Designing a minibinder against a DUF4439 domain

A surface that mixes small nonpolar side chains with scattered charges poses a chemical problem: a binder must cover the greasy parts without leaving a charge stranded away from water. The target here, a DUF4439 domain-containing protein from Propionibacteriales, presents such a surface along a helix and a proline-rich loop. All structures and binding effects described here are computed, not measured.

Target sequence: MTAGREALQRALAAEHAAVYGYGVVGGVLGEDSSLATTGYADHRGHRDRLIELIGADAVAAEPAYQLPFRVSNERQAERLGIEIEHRCAKVYAGVVSQTTGKHRMLAARSLAECAVRALDWGADPEPFPGLGD

Starting binder, 83 residues: NMTKEEIKKRFKKLYKKFFENYAKLIEKLEKGFNSEKGDYIVDIFFAFMEMFPAYGELSEKQIEKLERWFEKFMKAFEKELEK

Here is the predicted structure of the unmutated complex.
């Protein structure tokens, strides 16, 4: 298994967690939140795209994920949205560093989208999205 | 005399505009099937970002310079994509 393929698997694992996390965010904020609705759809799309690229060895989602903190109100849901986008940006930065061509371009686009969604959730901008601690 | 909060707000707006336009650029390159040009643009983007100072450390003069750089940079990208 190549480093690039391993990076794609890590991105898929992150997207699986993101889909779960956006389910939690959407449950708290409701159907009227365009950020929650759009983010959920976008992460499902990225997940499906990665499954297609990886093929038969694509890593499966876990049945459930442990949240990094309690999420029961609007502010906590917004904070989870930020956390999801920061984590996804990190794995996509890894894909950029480990791939070329179309895989690299897909990851760079996904990274930029994550950076924008983090801002829309209320995060401060980061000079190097996905490369910070 | 620009406050630290005003500088932060201008940087956030510039940051969002930059990444939104960058995502559009990559999407267009994917449709145009030019992976070599795509890799080159990704390399330039990350090299440029490495020179990007932390937004909390920016002076008024620095944010003005960054705004001019991004405007010229994005205009050059748009022109290249029209070809």
């Amino acid at each position: 298994m190549t480093a690039g393929r391993e990076a794609l698997q890590r991105a898929l694992a992150a997207e699986h967690a993101a889909v779960y996390g956006y389910g939690v965010v959407g449950g708290v904020l409701g159907e009227d939140s365009s950020l929650a609705t759009t983010g959920y759809a976008d992460h499902r799309g990225h997940r499906d795209r990665l499954i297609e690229l990886i093929g038969a060895d694509a890593v499966a989602a876990e049945p459930a994920y442990q949240l990094p903190f309690r999420v029961s109100n609007e502010r906590q849901a917004e904070r989870l949205g930020i956390e999801i986008e920061h984590r996804c940006a990190k794995v996509y930065a890894g894909v950029v560093s480990q791939t070329t061509g179309k895989h690299r371009m897909l990851a760079a686009r996904s990274l930029a989208e994550c950076a924008v969604r983090a801002l829309d959730w209320g995060a401060d901008p980061e000079p190097f999205p996905g490369l910070g601690d | 005399n620009m406050t630290k909060e005003e500088i932060k707000k201008r940087f956030k707006k510039l940051y969002k505009k930059f990444f939104e336009n960058y995502a559009k650029l990559i999407e267009k390159l994917e449709k145009g099937f030019n992976s070599e040009k795509g890799d080159y643009i990704v390399d330039i983007f990350f090299a440029f970002m490495e020179m990007f100072p932390a937004y909390g450390e920016l002076s008024e003069k620095q944010i003005e310079k960054l705004e001019r750089w991004f405007e010229k940079f994005m205009k050059a990208f748009e022109k290249e994509l029209e070809k």

The binder's first helix runs along target residues M105 to D120 and reaches the loop at D124 to P129. Its second helix spans from target R104 to F128. Each candidate is made from the current lead, initially this starting design. Mutations always belong to the binder, and the residues they contact belong to the target.

Candidate 1 is F11Y/Y22H/N34H/M49L. Binder F11 rests on target P125, Y22 on A108 and M49 on P127 and F128, while N34 grazes M105. Relative to the current lead, the candidate is predicted to bind far worse. No reliable complex emerges, so the loss cannot be traced to a contact.

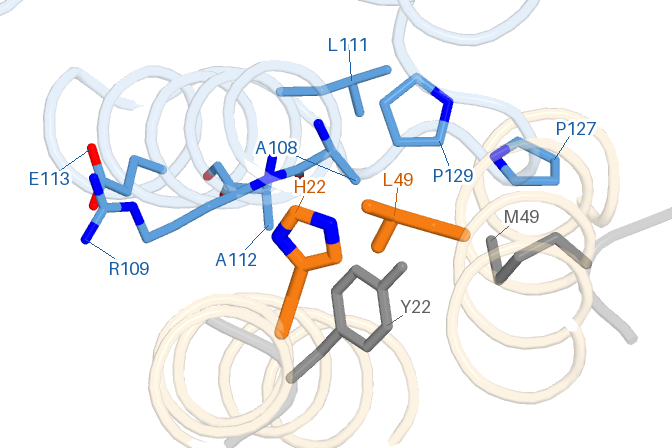
M49L and Y22H overlaid on the earlier pose near target A108, A112 and P127, with old side chains gray, new ones orange and target residues blue. Dashes in these pictures mark polar contacts in a single prediction; some don't hold up in repeat predictions, and the text doesn't count them.

Candidate 2 is Y15L/I26L/V42I/A76L. Y15 touches A115, L119, P125 and E126, hydrogen bonding to the E126 backbone. I26 meets M105 and R109, V42 meets R104 and A108, and A76 has no steady partner. For binding, the set is predicted to be highly beneficial, and it becomes the lead. L15 keeps P125 and E126 without the hydrogen bond, L26 lies on A108 and R109, I42 adds M105, and L76 stays off the interface. Binder K12 gains a hydrogen bond to the L119 backbone. Better nonpolar fit may explain the gain, though no mutation can be credited alone.

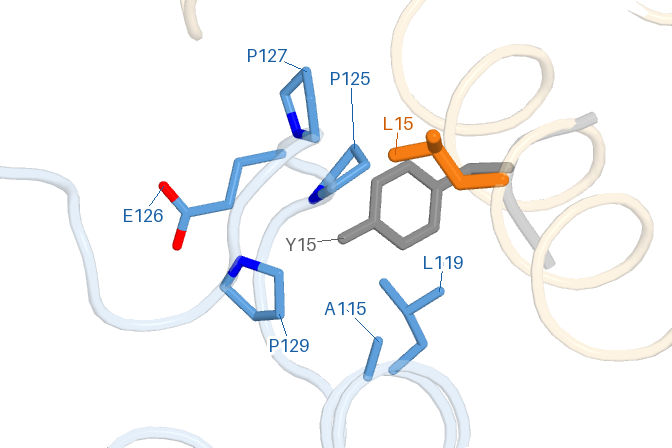
Y15L beside target A115, L119, P125 and E126.

Candidate 3 is L26D/E50D, changing the residue on A108 and R109 and the one on F128. Introduced into the binder, the pair gives a severely compromised predicted affinity. The binder has no dependable placement. Aspartate is short and charged, and probably covers these surfaces poorly, even with R109 nearby.

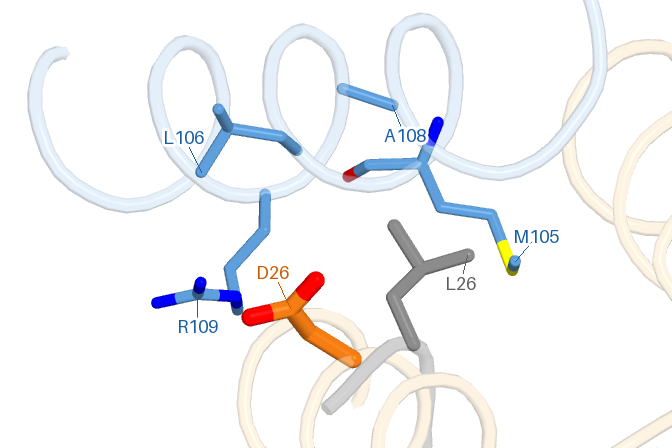
L26D overlaid on the earlier pose near target M105, A108 and R109.

Candidate 4 is F11Y/P53A. F11 now touches P125 and P127, while P53 makes no lasting contact. After these mutations, the predicted affinity is higher, and both are carried forward. Y11 keeps P125, and A53 reaches F128. Replacing proline may also steady the second helix by restoring a backbone hydrogen bond. F11Y was in candidate 1 too, so its companions seem to matter.

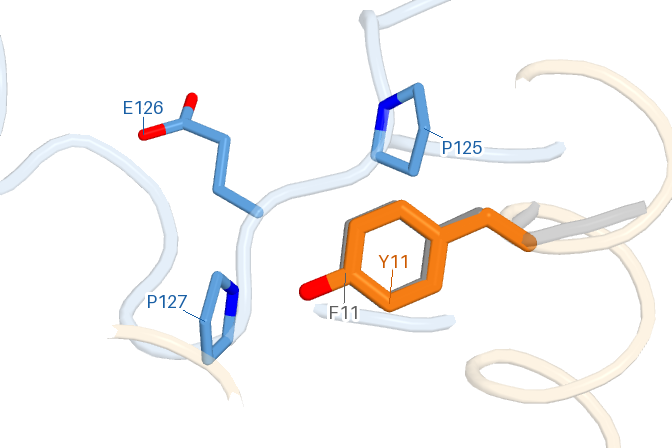
F11Y beside target P125, E126 and P127.

Candidate 5 is D43Y/M49A. D43 forms a salt bridge with R104, and M49 covers P127 and F128. Compared with the current lead, the candidate is expected to bind much more weakly. The arrangement is unresolved, but tyrosine cannot supply the charge and alanine lacks methionine's reach.

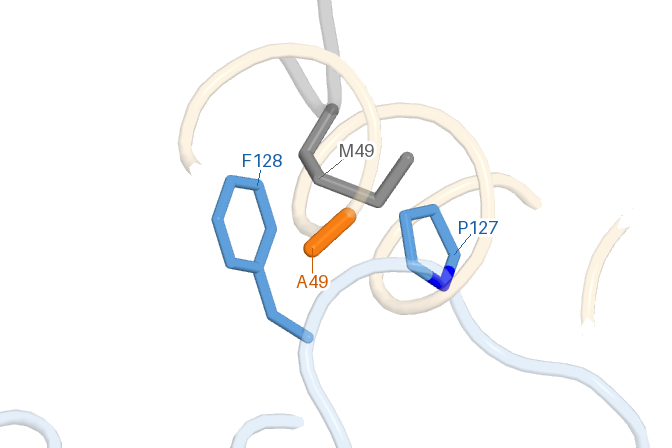
M49A overlaid on the earlier pose near target P127 and F128.

Candidate 6 is K16I/A23Y/F46M/A53M. K16 touches V116 and pairs with D120, A23 skims R109, A112 and E113, F46 contacts V96 and F128, and A53 meets F128. The set is predicted to be very harmful to binding. With no credible complex to inspect, a lost salt bridge and crowding at the alanine sites are only possibilities.

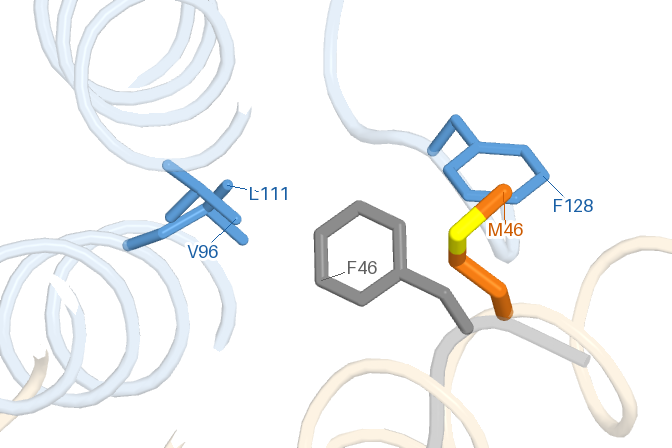
F46M overlaid on the earlier pose near target V96, L111 and F128.

Candidate 7 is L15Y/E30A/I42V/E50L. L15 lies on P125 and E126, I42 on R104, M105 and A108, and E50 on F128. E30 touches M105, hydrogen bonds to the L106 backbone and pairs with R109. These mutations give a greatly compromised computed affinity. Y15 recovers its hydrogen bond and L50 keeps F128, but A30 loses its partners and V42 loses M105. Binder K8 also gives up its salt bridge to D124, and K12 its bond to L119. The regained hydrogen bond apparently cannot offset these losses.

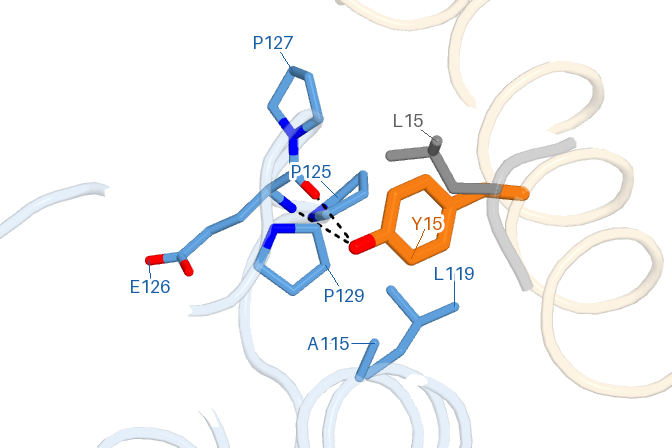
L15Y beside target A115, P125 and E126.

Candidate 8 is K12A/E20N/F46R. K12 lies on L119 and P125 and bonds to the L119 backbone, E20 touches V116, and F46 meets V96 and F128. After the change, the modelled affinity is lower. N20 keeps V116, but A12 retains only P125. R46 leaves F128 and puts a positive charge near target R104, where repulsion is likely.

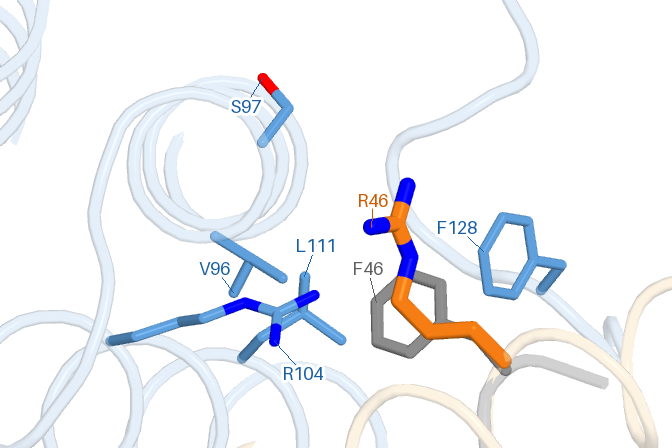
F46R near target V96, R104 and F128.

Candidate 9 is K8R/L15K/F52V. K8 touches P125 and pairs with D124, L15 contacts P125 and E126, and F52 rests on P127. Relative to the current lead, the candidate is predicted to bind far worse. Its position on the target is uncertain. A charge at 15 and a smaller side chain at 52 could both weaken packing against the prolines.

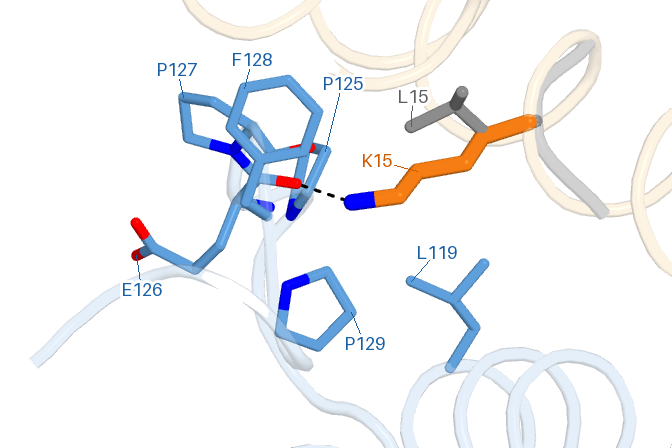
L15K near target P125, E126 and P127.

Candidate 10 is L15R/N34D/S35E. L15 sits on P125 and E126, N34 brushes M105, and S35 touches G101. For binding, the combination is predicted to be very damaging. Again no clear complex forms. Together with candidate 9, this suggests that position 15 dislikes a positive charge despite neighbouring target E126, although neither candidate isolates it.

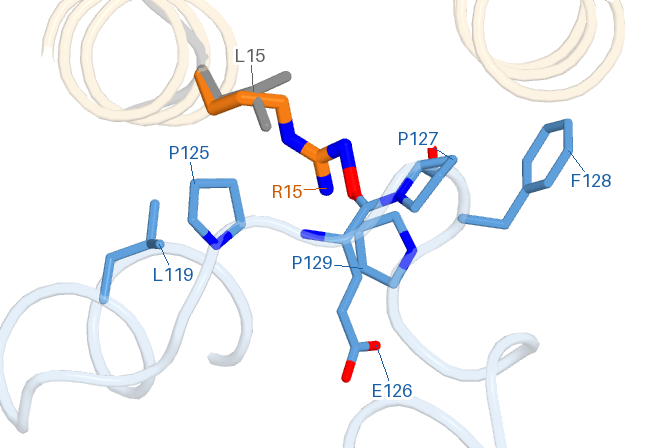
L15R near target P125, E126 and P127.

Candidate 11 is N34T/D39W/F46W/E50Y. D39 touches T100, hydrogen bonds to the G101 backbone and pairs with R104. N34 skims M105, F46 meets V96 and F128, and E50 meets F128. In the binder, these mutations leave the predicted affinity badly compromised. No pose is trustworthy, but the added bulk and the missing charge at 39 are plausible causes.

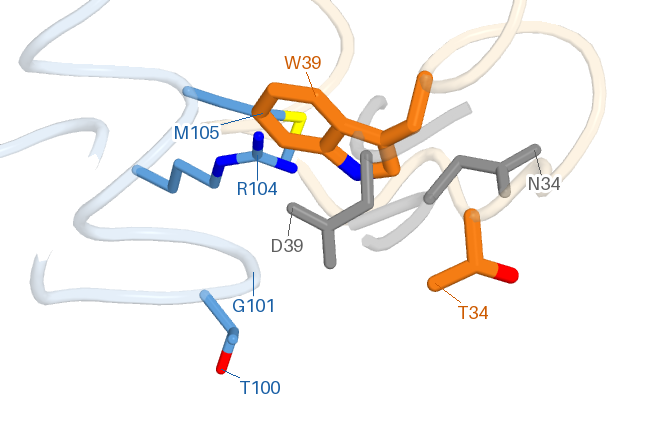
D39W and N34T overlaid on the earlier pose near target T100, G101, R104 and M105.

Candidate 12 is A23Q/L26I/E27Y/M49R. A23 lies lightly against R109, A112 and E113, L26 contacts A108 and R109, E27 touches R109, and M49 covers P127 and F128. Afterwards, the computed affinity is much lower. Q23 settles on A112 and E113, I26 trades A108 for M105, and Y27 scarcely reaches R109. R49 loses P127, while binder E50 and A53 leave F128, suggesting that arginine disturbs this nonpolar cluster.

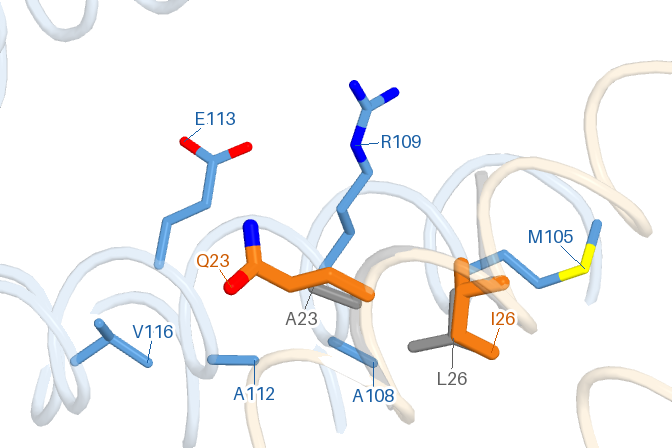
L26I and A23Q beside target M105, A108, R109, A112 and E113.

Candidate 13 is K12F/L15M/M49L. All three face the loop region: K12 at L119 and P125, L15 at P125 and E126, and M49 at P127 and F128. Against the current lead, the candidate is expected to bind far less well. F12 and L49 keep their neighbours, but F12 cannot make lysine's hydrogen bond, and M15 loses E126. These modest changes do not fully explain so large a drop.

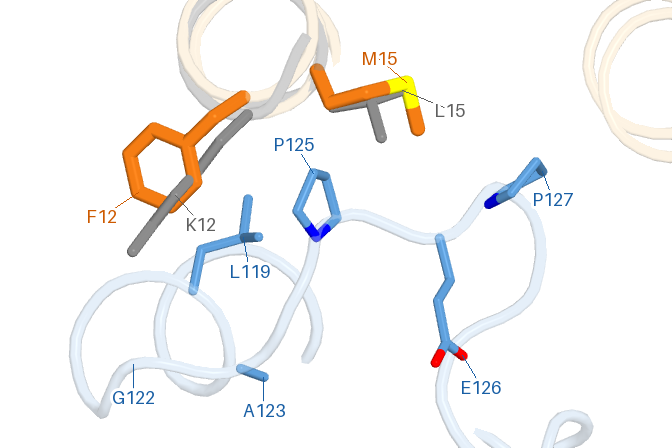
K12F and L15M beside target L119, P125 and E126.

Candidate 14 is F19Y/A23F. F19 sits on A112, A115 and P129, and A23 grazes R109, A112 and E113. The pair is predicted to harm binding greatly. Y19 exchanges P129 for L111 and hydrogen bonds to the P127 backbone. F23 meets R109 and E113, while binder E27 loses R109. Either the hydroxyl or the added ring may fit poorly, but the contacts give no clear answer.

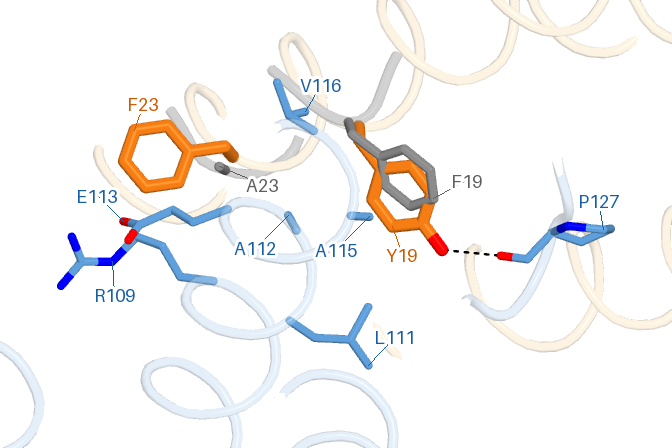
F19Y and A23F beside target R109, A112, E113, A115 and P127.

Candidate 15 is Y11V/I42E. Y11 rests on P125, and I42 on R104, M105 and A108. Introduced together, the mutations give a sharply compromised predicted affinity. V11 keeps P125, while E42 gains a salt bridge to R104 but abandons M105 and A108. An ion pair seems a poor exchange for that packing, perhaps because binder D39 and D43 already serve R104.

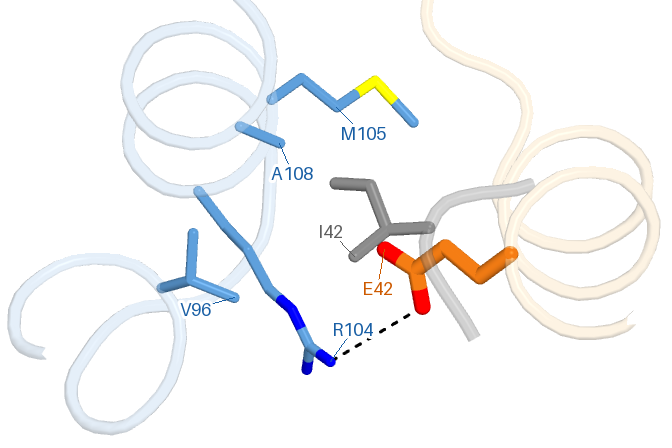
I42E beside target R104, M105 and A108.

Candidate 16 is F19L/Y22I/F46V/E64K. F19 contacts A112, A115 and P129, Y22 now touches A112, F46 meets V96 and F128, and E64 has no regular partner. After these mutations, the expected affinity is lower. L19 swaps P129 for V116, I22 and V46 only brush A112 and V96 respectively, and K64 stays away. The smaller side chains probably leave space that the rings filled.

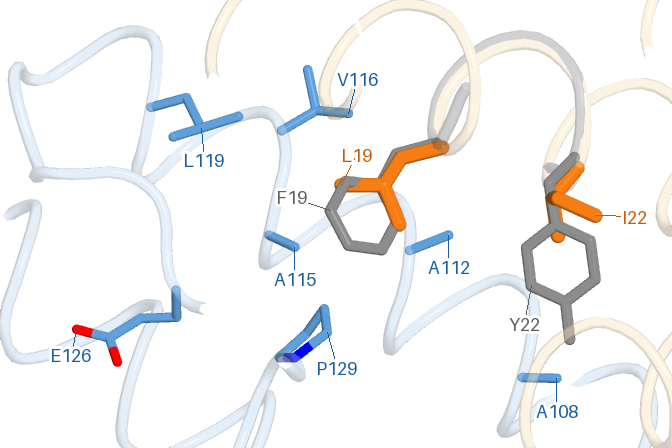
F19L and Y22I beside target A112, A115, V116 and P129.

Candidate 17 is Y22F/E27M/S35E. Y22 touches A112, E27 touches R109, and S35 touches G101. Relative to the current lead, the candidate is predicted to bind better, and it takes over as lead. F22 rests on A108, M27 keeps R109, and E35 extends across G101, K102 and M105. Binder L15 also gains P127, and F46 gains L111. Broader packing may be responsible. S35E also appeared in candidate 10, where its companions probably caused the loss.

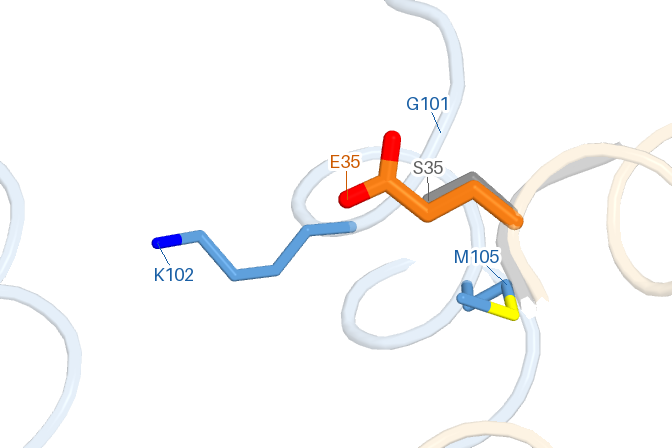
S35E beside target G101, K102 and M105.

Candidate 18 is F19I/M27Y/N34L/F52Q. F19 lies on A112, A115 and P129, M27 on R109 and F52 on P127, while N34 grazes M105. For binding, the set is predicted to be highly detrimental. I19 reaches only A112 and V116, Y27 and Q52 make glancing contacts, and L34 makes no steady one. Thinner coverage of the loop is a likely contributor.

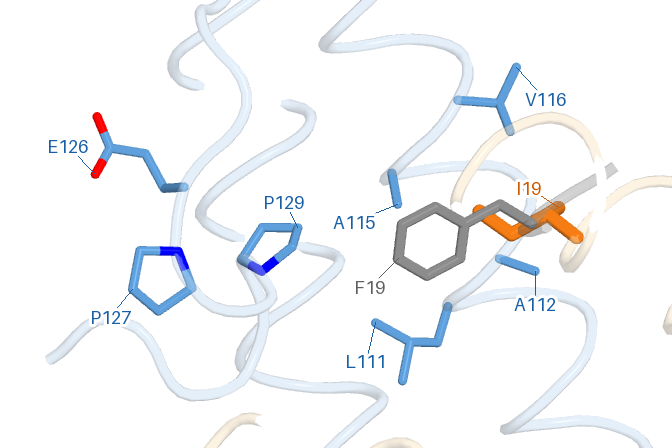
F19I beside target A112, A115, V116 and P129.

Candidate 19 is K12A/L15F/E20D/L26M. K12 holds L119 and P125, L15 spans P125 to P127, E20 touches V116, and L26 meets A108 and R109. These mutations give a compromised predicted affinity. F15 keeps the same partners and M26 adds M105, but D20 hardly reaches V116. As in candidate 8, A12 loses L119 and its hydrogen bond, which may contribute to both declines.

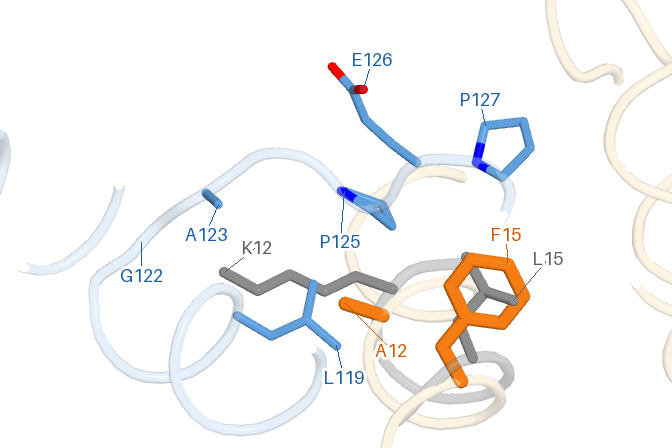
L15F and K12A beside target L119, P125, E126 and P127.

The best design is candidate 17, which carries F11Y/Y15L/Y22F/I26L/E27M/S35E/V42I/P53A/A76L. It is predicted to bind far better than the start, with a confidently modelled interface.

Final binder: NMTKEEIKKRYKKLLKKFFENFAKLLMKLEKGFNEEKGDYIIDIFFAFMEMFAAYGELSEKQIEKLERWFEKFMKLFEKELEK

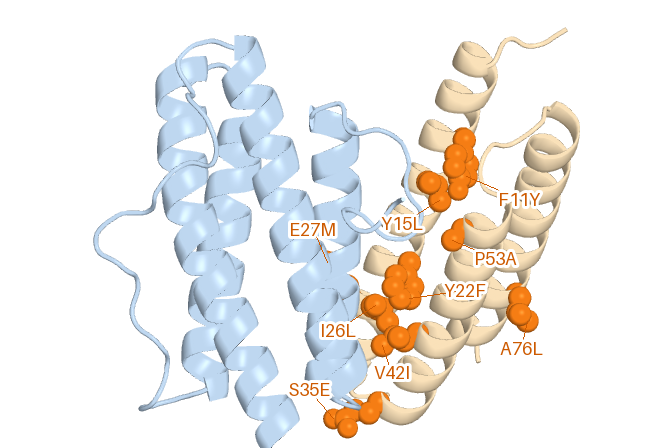
The whole final complex, with the target pale blue, the binder pale orange and side chains that differ from the start as orange spheres.

Because mutations came in groups, the preferences at single positions remain inferences. The predictions favor nonpolar coverage of the target's proline-rich loop by binder Y11, L15, M49, F52 and A53, with phenylalanine at 19 spanning A112, A115 and P129 and at 46 spanning V96, L111 and F128. Around target A108, they favor binder F22, L26 and I42, with M27 against R109.

Around that core, they favor keeping the binder's polar anchors: K8 to D124, K16 to D120, K12 to the L119 backbone, E30 to R109, and D39 and D43 to R104, with E35 reaching toward K102. They disfavor charges at 15, 26, 42, 46 and 49, smaller replacements for the phenylalanines at 19, 46 and 52, and bulk at 23. A new hydrogen bond or salt bridge is not expected to help if it costs the packing around it.